# Editing an antibody Fv against ThiS

How does an antibody grip a surface made largely of small aliphatic side chains and exposed backbone? This site on ThiS, a thiamine biosynthesis protein from Actinomycetes, offers short strands, loops and a glycine-ended tail, so a binder must combine shallow packing with well-placed hydrogen bonds. Every structure and binding effect described here is computed, not measured.

Target: MTTPTITVTLHGETTTLPACTVADIVARVTGTDNPQGVAIAVNNHVVVRSTWDQPLADGDTIEVLTAVQGG

Starting Fv: VH: EVQLVESGGGLVQPGGSLRLSCAASGFTISNALIHWVRQAPGKGLEWVASIELDEGYISYADSVKGRFTISADTSKNTAYLQMNSLRAEDTAVYYCARADFTEDSDGDPVLYFAYWGQGTLVTVSS VL: DIQMTQSPSSLSASVGDRVTITCRASQSIYNFLAWYQQKPGKAPKLLIYSADTLESGVPSRFSGSRSGTDFTLTISSLQPEDFATYYCQQTLSLSPPFTFGQGTKVEIK

Computed backbone of the complex, before any changes:
Amino acid sequence: MTTPTITVTLHGETTTLPACTVADIVARVTGTDNPQGVAIAVNNHVVVRSTWDQPLADGDTIEVLTAVQGG
Amino acid sequence: EVQLVESGGGLVQPGGSLRLSCAASGFTISNALIHWVRQAPGKGLEWVASIELDEGYISYADSVKGRFTISADTSKNTAYLQMNSLRAEDTAVYYCARADFTEDSDGDPVLYFAYWGQGTLVTVSS
Amino acid sequence: DIQMTQSPSSLSASVGDRVTITCRASQSIYNFLAWYQQKPGKAPKLLIYSADTLESGVPSRFSGSRSGTDFTLTISSLQPEDFATYYCQQTLSLSPPFTFGQGTKVEIK
């Protein structure tokens, strides 16, 4: 009956979600599946796009960081 | 022209306090990732603290946690490092740096420190 | 925590020599690796980012490469202005962020 849920921290705010992937969180936070000018970090590691299909786990911490784009 | 200029270093006794400033020009610090990195005499580089104001990101090295506070004032376009309870091992040149990124061929952001200030010396000695 | 083990800690070389400096990460950091040059009394200067991409204005005698968790900075023909200390830095982890190798001092033989 119940879909598994996870509790994650997004910029210090606890959020309960159905079990999902990094890609799902990126889409939720940025409004796009191809964000520009941002880095996405899970548990303090920048997440490369090839691993966005990885499931998030209960207790994961997610950060969205902006940095000045260099040359 | 992007510039970072540190100031506020000096000689202080153990247990004392100093506030370092990192004045930025050529960019707005509110949307930048700013770091303090220190280098003890004759030693390597050690990251100290980071701030990114727009996302509310702040982080500290274990060696300074609870004693140092990083902050920024957008009206002055300046980042600060408040250093309290200073110890002899805090003696170092303190640099501020701006992290930039670029996207690699897979579209992944790769971060690096393209701009550094000239550094300001902090000496903690009786 | 990601540890960066840089080798050698120092080396002596002559102008014209090929110099190779190695940095090993304790776990995969993909291409999230930068190289910096530092001369006495000066701030570090970025040479290479993304493991193998040369920063604008850096001479082509500098190059970077990656094999798994091993990263190499190569100076193909050492010049007098290249005597300095070199640092690698991982930029994958944000806690602690941006771990540096301990540095490699390149000295005149």
């Amino acid at each position: 009956m119940t879909t598994p849920t996870i509790t994650v921290t997004l910029h210090g705010e606890t959020t309960t979600l159905p079990a999902c992937t990094v890609a799902d969180i990126v889409a939720r936070v940025t409004g796009t599946d191809n964000p520009q000018g941002v880095a996405i970090a899970v548990n303090n590691h920048v997440v490369v796009r090839s691993t966005w299909d990885q499931p998030l786990a209960d207790g994961d911490t997610i950060e969205v960081l902006t940095a000045v784009q260099g040359g | 022209e992007v510039q970072l200029v540190e100031s506020g270093g000096g000689l202080v006794q153990p247990g004392g306090s100093l506030r370092l400033s990192c004045a930025a020009s050529g960019f707005t610090i509110s949307n930048a990732l700013i770091h303090w990195v220190r280098q003890a005499p004759g030693k390597g580089l050690e990251w100290v603290a980071s701030i990114e104001l727009d996302e509310g990101y702040i982080s500290y090295a274990d060696s300074v946690k609870g004693r140092f506070t990083i902050s920024a004032d957008t009206s002055k376009n300046t980042a600060y490092l408040q250093m309290n309870s200073l110890r002899a091992e805090d003696t170092a040149v303190y640099y501020c740096a701006r992290a930039d990124f670029t996207e690699d061929s897979d579209g992944d952001p790769v971060l690096y420190f393209a701009y550094w200030g000239q550094g300001t010396l902090v000496t903690v000695s009786s | 925590d990601i540890q960066m083990t840089q080798s050698p800690s120092s080396l002596s070389a002559s102008v014209g020599d090929r110099v190779t400096i190695t940095c090993r990460a304790s776990q995969s950091i993909y291409n999230f690796l930068a190289w910096y040059q530092q001369k006495p009394g000066k701030a570090p200067k970025l040479l290479i980012y993304s493991a193998d991409t040369l920063e604008s204005g850096v001479p082509s005698r500098f190059s970077g490469s990656r094999s798994g968790t091993d990263f190499t900075l190569t100076i193909s023909s050492l010049q007098p202005e290249d005597f300095a200390t070199y640092y690698c830095q991982q930029t994958l982890s944000l806690s602690p962020p941006f771990t540096f190798g301990q540095g490699t001092k390149v000295e005149i033989k």

Numbering is sequential along each chain. Binder residues are marked heavy or light, and unmarked residues are the target's. Each round edits the running best, initially the starting Fv.

## Round 1: heavy Glu52Gln and Thr102Tyr

Heavy Glu52Gln with Thr102Tyr is predicted to be favorable, and the pair is carried forward. In CDR-H2, heavy Glu52 hydrogen-bonds to Thr66; the neutral glutamine packs against that residue and bonds to its backbone. In CDR-H3, heavy Tyr102 grazes Gly71, where threonine has no steady contact. Heavy Glu55 and Tyr112 also gain hydrogen bonds, to Thr66 and the Gly71 backbone respectively.

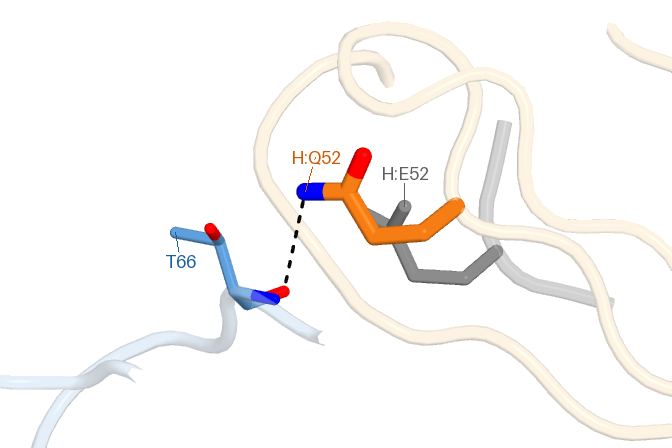
Heavy Glu52Gln beside Thr66, with the old side chain gray, the new one orange and target residues blue. Here and below, any dashes link polar atoms that lie close in one sampled model; the text follows the consensus of the predictions, so the two can differ.

## Round 2: heavy Gln52Tyr and Leu111Gly

Taken together, heavy Gln52Tyr and Leu111Gly appear to disfavor binding strongly in the model. No reliable pose emerges. A ring may not fit where glutamine meets the Thr66 backbone, and glycine removes a side chain bordering Ala67.

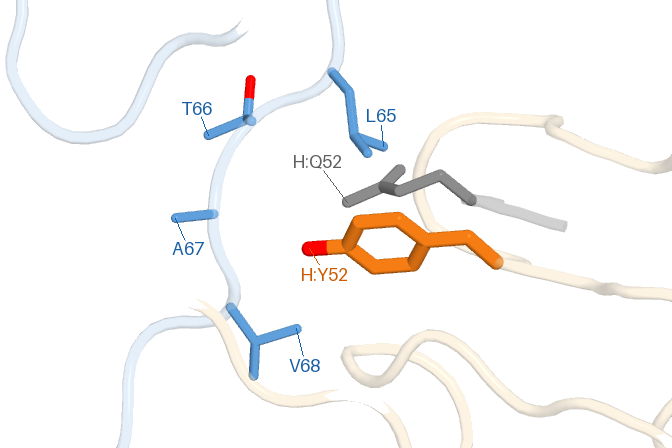
Heavy Gln52Tyr with Leu65, Thr66, Ala67 and Val68.

## Round 3: heavy Tyr57Thr and Tyr102His

The heavy Tyr57Thr, Tyr102His variant is expected to lose affinity. Its placement is uncertain, but threonine is probably too short to cover Glu63 and Leu65 as heavy Tyr57 does. The other edit alters only a marginal contact with Gly71.

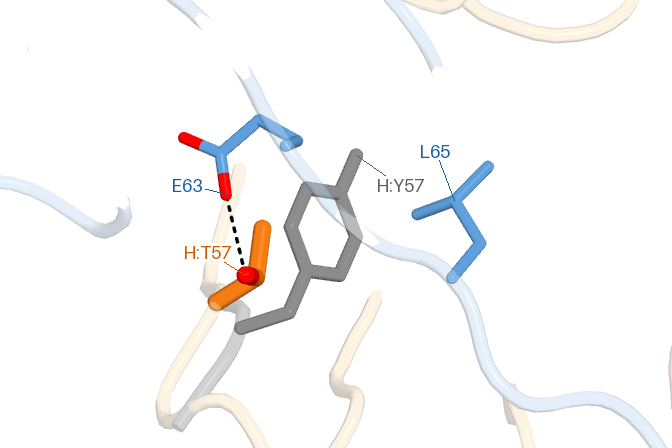
Heavy Tyr57Thr with Glu63 and Leu65.

## Round 4: heavy Asp100Gly, Tyr102Thr and Leu111Ile; light Ser93Ala

Introduced into this binder, these four edits are a predicted setback. Heavy Asp100 packs against Val68 and light Ser93 against His45, and both are trimmed. Without a dependable pose, neither trim can be blamed over the other edits.

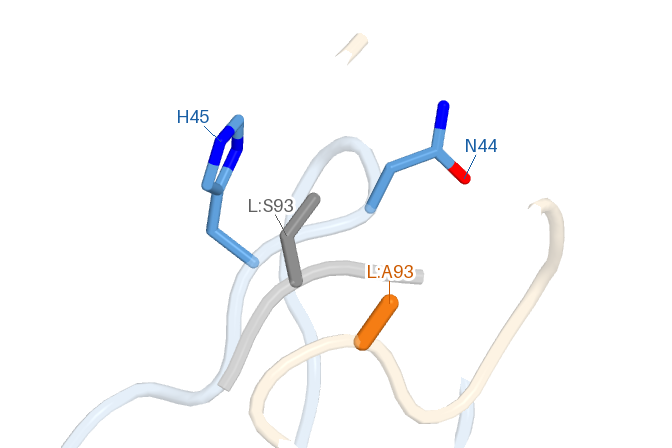
Light Ser93Ala with Asn44 and His45.

## Round 5: heavy Tyr57Pro and light Phe32Arg

Grafting heavy Tyr57Pro and light Phe32Arg onto the running best greatly loosens its modelled grip. The binding mode is unresolved. Proline removes the ring over Glu63 and Leu65, while arginine brings charge to a site facing nonpolar Val46 and Val48.

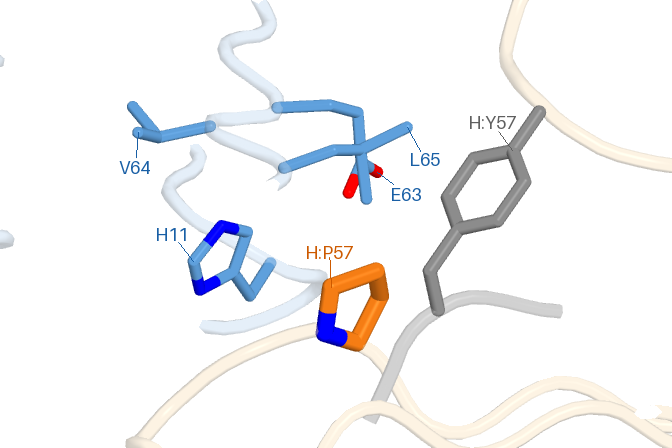
Heavy Tyr57Pro with His11, Glu63, Val64 and Leu65.

## Round 6: heavy Ala32Val and Tyr57Ser

Heavy Ala32Val with Tyr57Ser is computed to be highly unfavorable. The complex cannot be placed reliably. Serine again removes the ring from Leu65, and valine may crowd the CDR-H1 position beside Thr66 and Val68.

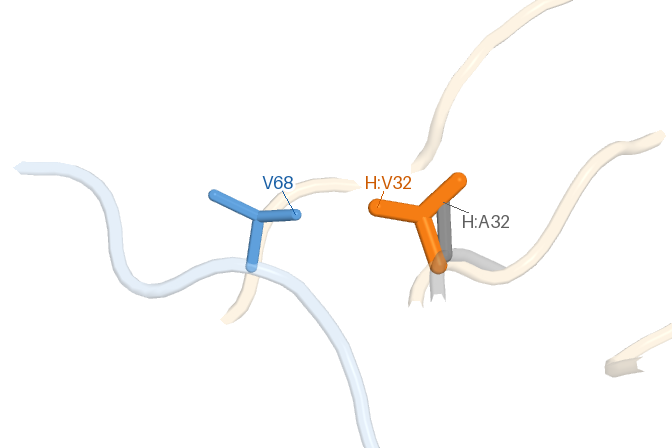
Heavy Ala32Val near Val68, overlaid on the earlier design's pose.

## Round 7: heavy Arg98Lys and Glu103Met

Together, heavy Arg98Lys and Glu103Met appear to disfavor predicted binding, leaving the pose in doubt. Lysine keeps the charge but may not reproduce arginine's packing against Val68. Methionine removes an acid lying near Arg49.

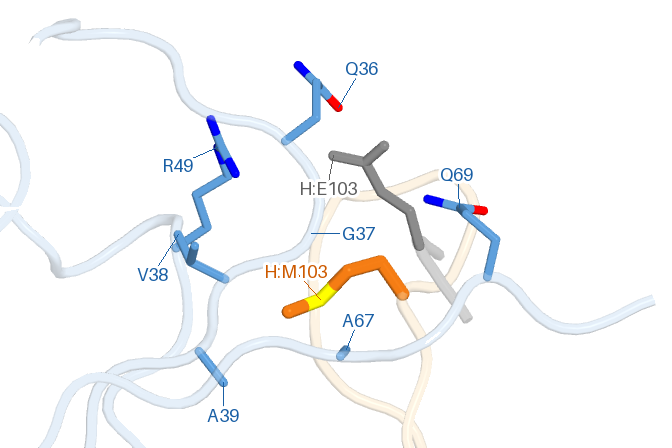
Heavy Glu103Met with nearby Gln36, Arg49 and Gln69.

## Round 8: heavy Asn31Ala and Asp100Lys; light Tyr49Ala and Leu94Phe

This variant is expected to lose much affinity, and it has no trustworthy pose. Light Leu94 nestles against Ala41, Asn44 and Leu65 and pairs backbones with Asn44, an arrangement phenylalanine could disturb. Reversing the charge of heavy Asp100 beside Val68 is another candidate; the remaining edits affect only glancing contacts.

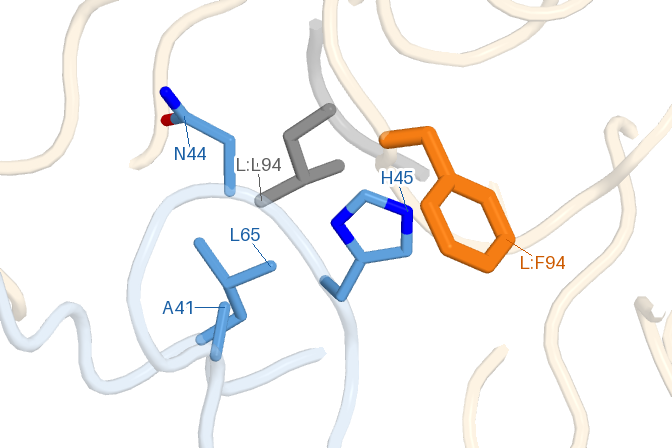
Light Leu94Phe with Ala41, Asn44, His45 and Leu65, overlaid on the earlier design's pose.

## Round 9: heavy Arg98His, Asp106Phe and Tyr112Phe; light Leu94Ile

In this binder, the four edits are a large predicted setback. No firm geometry results. Heavy Tyr112 loses the hydroxyl that presumably bonds to Gly71, the residue against Val68 shortens, and an acid near Arg49 disappears. Isoleucine also changes the branching beside Ala41.

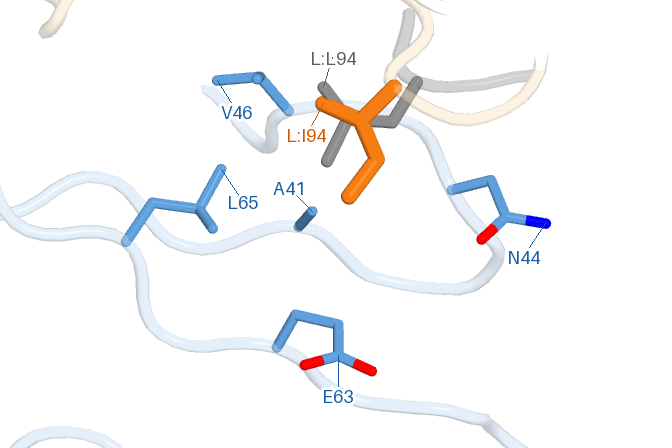
Light Leu94Ile with nearby Ala41, Asn44 and Leu65.

## Round 10: heavy Leu33Val and light Leu94Phe

Adding heavy Leu33Val and light Leu94Phe sharply weakens the computed grip. The pose is again unsettled. Heavy Leu33 only brushes Thr66 and Ala67, so the recurring change at light 94 is the likelier cause, suggesting that this niche suits leucine's shape.

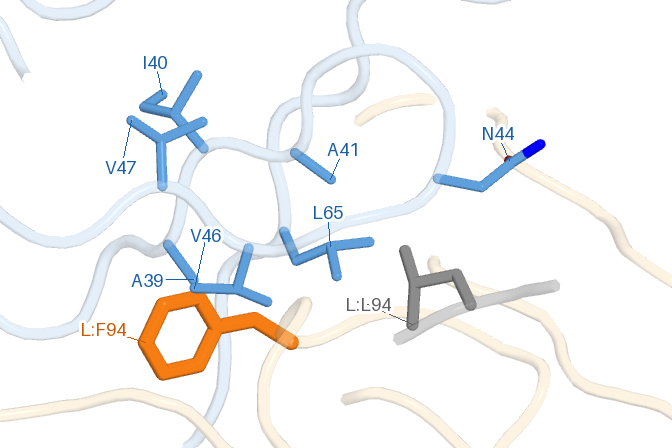
Light Leu94Phe with nearby Ala41, Asn44, Val46 and Leu65, overlaid on the earlier design's pose.

## Round 11: heavy Gln52Arg and Glu55Leu

Heavy Gln52Arg with Glu55Leu is predicted to be very unfavorable. Both original residues hydrogen-bond to Thr66. No convincing complex forms, but leucine's side chain cannot make such a bond, and arginine may be too long.

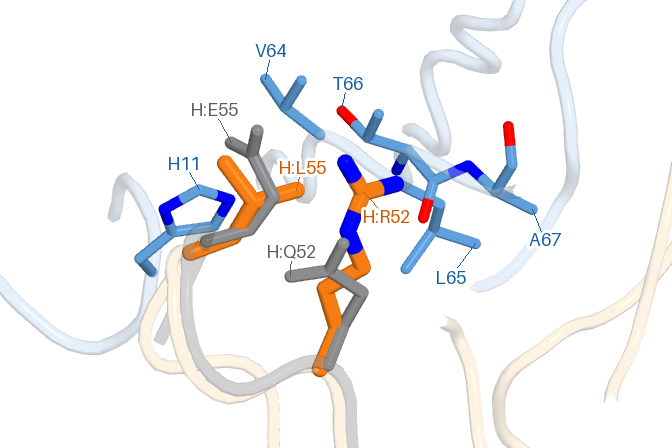
Heavy Gln52Arg and Glu55Leu around Thr66, overlaid on the earlier design's pose.

## Round 12: heavy Gln52Leu and Tyr57Arg; light Tyr49Asn and Leu92Trp

Collectively, these edits appear to disfavor modelled binding heavily, and the pose is indeterminate. They remove the amide at Thr66, the ring over Leu65 and a ring near Gly71. Tryptophan might also strain light Leu92's backbone pairing with Val46.

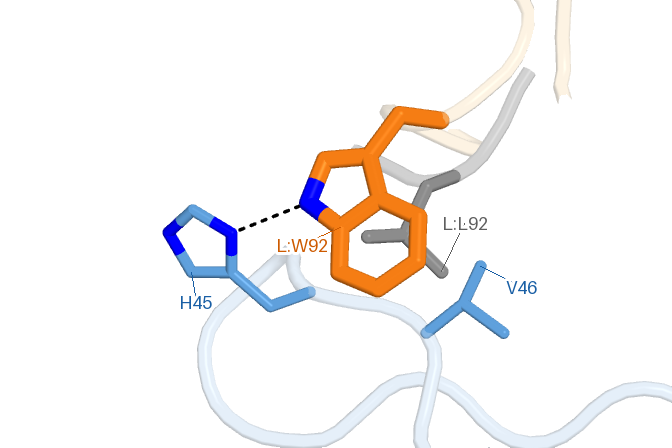
Light Leu92Trp with His45 and Val46.

## Round 13: heavy Phe101Val and Asp108Asn

The heavy Phe101Val, Asp108Asn variant is expected to gain substantial affinity and becomes the running best. Valine gives up phenylalanine's packing against Val38, Ala39, Leu65 and Thr66, but keeps Gly37, Ala67 and the backbone bonds to Val68 and Gly70. Heavy Leu111 now reaches Ala39 and heavy Tyr102 rests on Gly71, so the smaller residue may let CDR-H3 settle. Heavy Asn108 retains aspartate's contacts with Val48 and the Arg49 backbone, though its share of the gain is unknown.

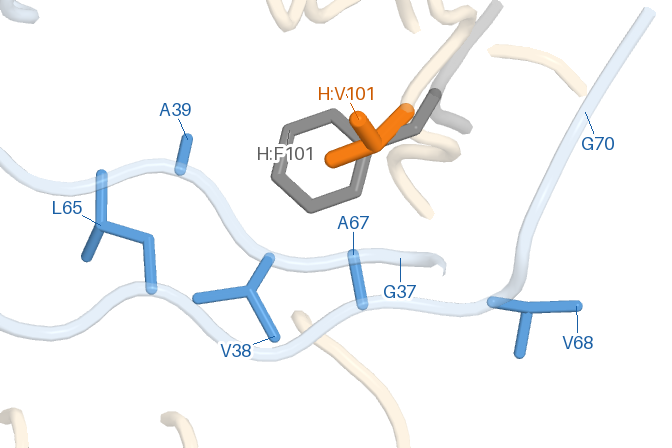
Heavy Phe101Val with nearby Gly37, Ala39, Ala67, Val68 and Gly70.

## Round 14: heavy Glu55Tyr and Val101Tyr

Introduced here, heavy Glu55Tyr and Val101Tyr are a major predicted setback. Heavy Tyr55 reaches Val29 and Thr30 but loses glutamate's hydrogen bond to Thr66. Heavy Tyr101 adds packing against Val68 and Gln69 and bonds to the Gly37 backbone, while heavy Gln52 loses its bond to the Thr66 backbone and heavy Tyr102 leaves Gly71. The broader contact apparently fails to repay these disturbances.

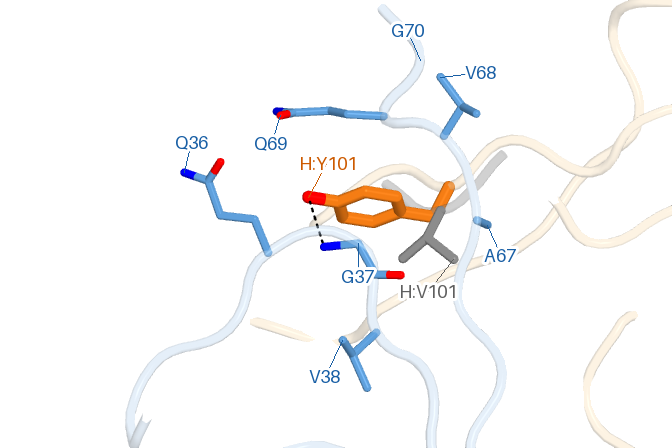
Heavy Val101Tyr with nearby Gly37, Ala67, Val68, Gln69 and Gly70.

## Round 15: heavy Asn31Asp and Pro109Ser; light Thr91Ser and Pro96Ser

Grafting these edits onto the running best improves its predicted grip, and all four are kept. None of the new residues makes a firm contact, and heavy Ser109 surrenders proline's packing against Ala39. Elsewhere, heavy Val101 gains Val38 and a backbone bond to Gln69, while heavy Tyr112 loses its bond to Gly71. Removing prolines may relax the loops, but the contacts do not clearly explain the gain.

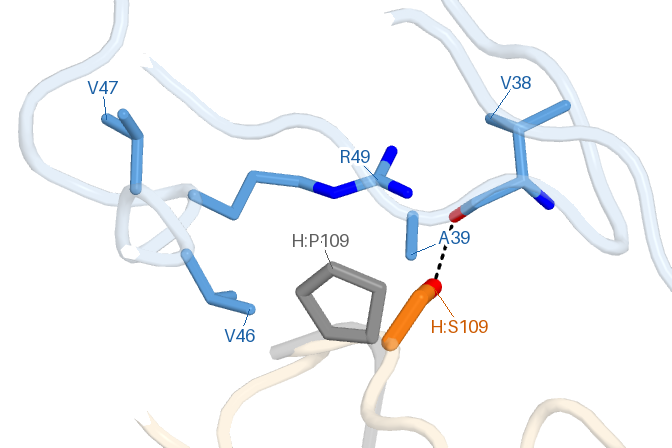
Heavy Pro109Ser with nearby Val38, Ala39 and Val46.

## Round 16: heavy Glu55Ile, Tyr102Asp and Ser109Leu; light Leu92Phe

This combination is computed to be strongly unfavorable, with no well-defined pose. Isoleucine cannot replace heavy Glu55's side-chain bonding to Thr66, and aspartate removes the ring lying on Gly70 and Gly71. The other edits add bulk near Val46.

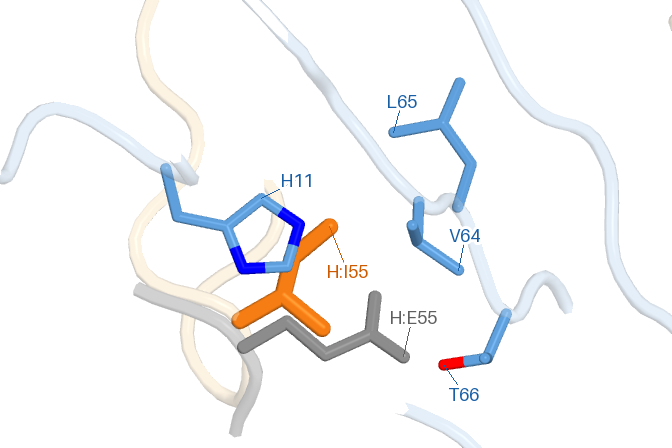
Heavy Glu55Ile with His11, Val64, Leu65 and Thr66.

## Round 17: heavy Val101Phe and light Leu92Phe

Taken together, heavy Val101Phe and light Leu92Phe appear to disfavor predicted binding markedly. Heavy Phe101 spreads back over Ala39, Leu65 and Thr66, while heavy Leu111 loses Ala39 and heavy Glu55 loses its bond to the Thr66 backbone. Light Phe92 keeps leucine's contacts and adds packing against Val46. Crowding at heavy 101 would fit rounds 13 and 14, although no variant changes that position alone.

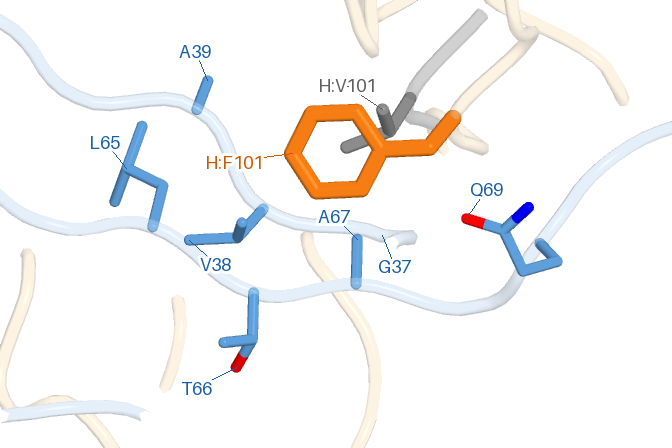
Heavy Val101Phe with nearby Gly37, Ala39, Leu65, Thr66 and Ala67.

## The resulting Fv

The overall best comes from round 15 and combines the edits of rounds 1, 13 and 15. It is predicted to bind far better than the starting Fv, through a confidently modelled interface.

Final Fv: VH: EVQLVESGGGLVQPGGSLRLSCAASGFTISDALIHWVRQAPGKGLEWVASIQLDEGYISYADSVKGRFTISADTSKNTAYLQMNSLRAEDTAVYYCARADVYEDSDGNSVLYFAYWGQGTLVTVSS VL: DIQMTQSPSSLSASVGDRVTITCRASQSIYNFLAWYQQKPGKAPKLLIYSADTLESGVPSRFSGSRSGTDFTLTISSLQPEDFATYYCQQSLSLSSPFTFGQGTKVEIK

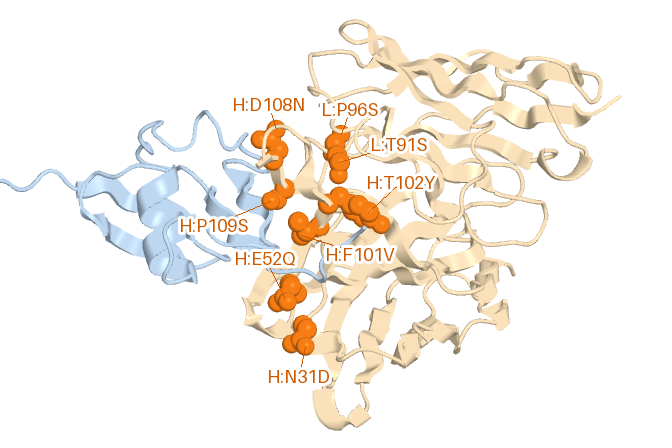
The final complex, with the target pale blue, the binder pale orange and side chains that differ from the start as orange spheres.

## What this target wants

The predictions favor backbone pairing supported by modest side chains: heavy Val101 along Val68 to Gly70, light Leu92 against Val46 and light Leu94 against Asn44. They favor polar partners for Thr66, namely heavy Gln52 and Glu55, and retain heavy Asn108 at the Arg49 backbone. Rings suit the exposed patches, with heavy Tyr57 over Glu63 and Leu65, heavy Tyr102 on the tail, and light Tyr30 and Phe32 at Val48. Heavy Arg98 and Asp100 flank Val68.

The predictions argue against aromatic bulk at heavy 101, light 92 and light 94, nonpolar replacements at heavy 52 and 55, and removing the ring of heavy Tyr57. Because every round combines edits, these preferences remain inferences.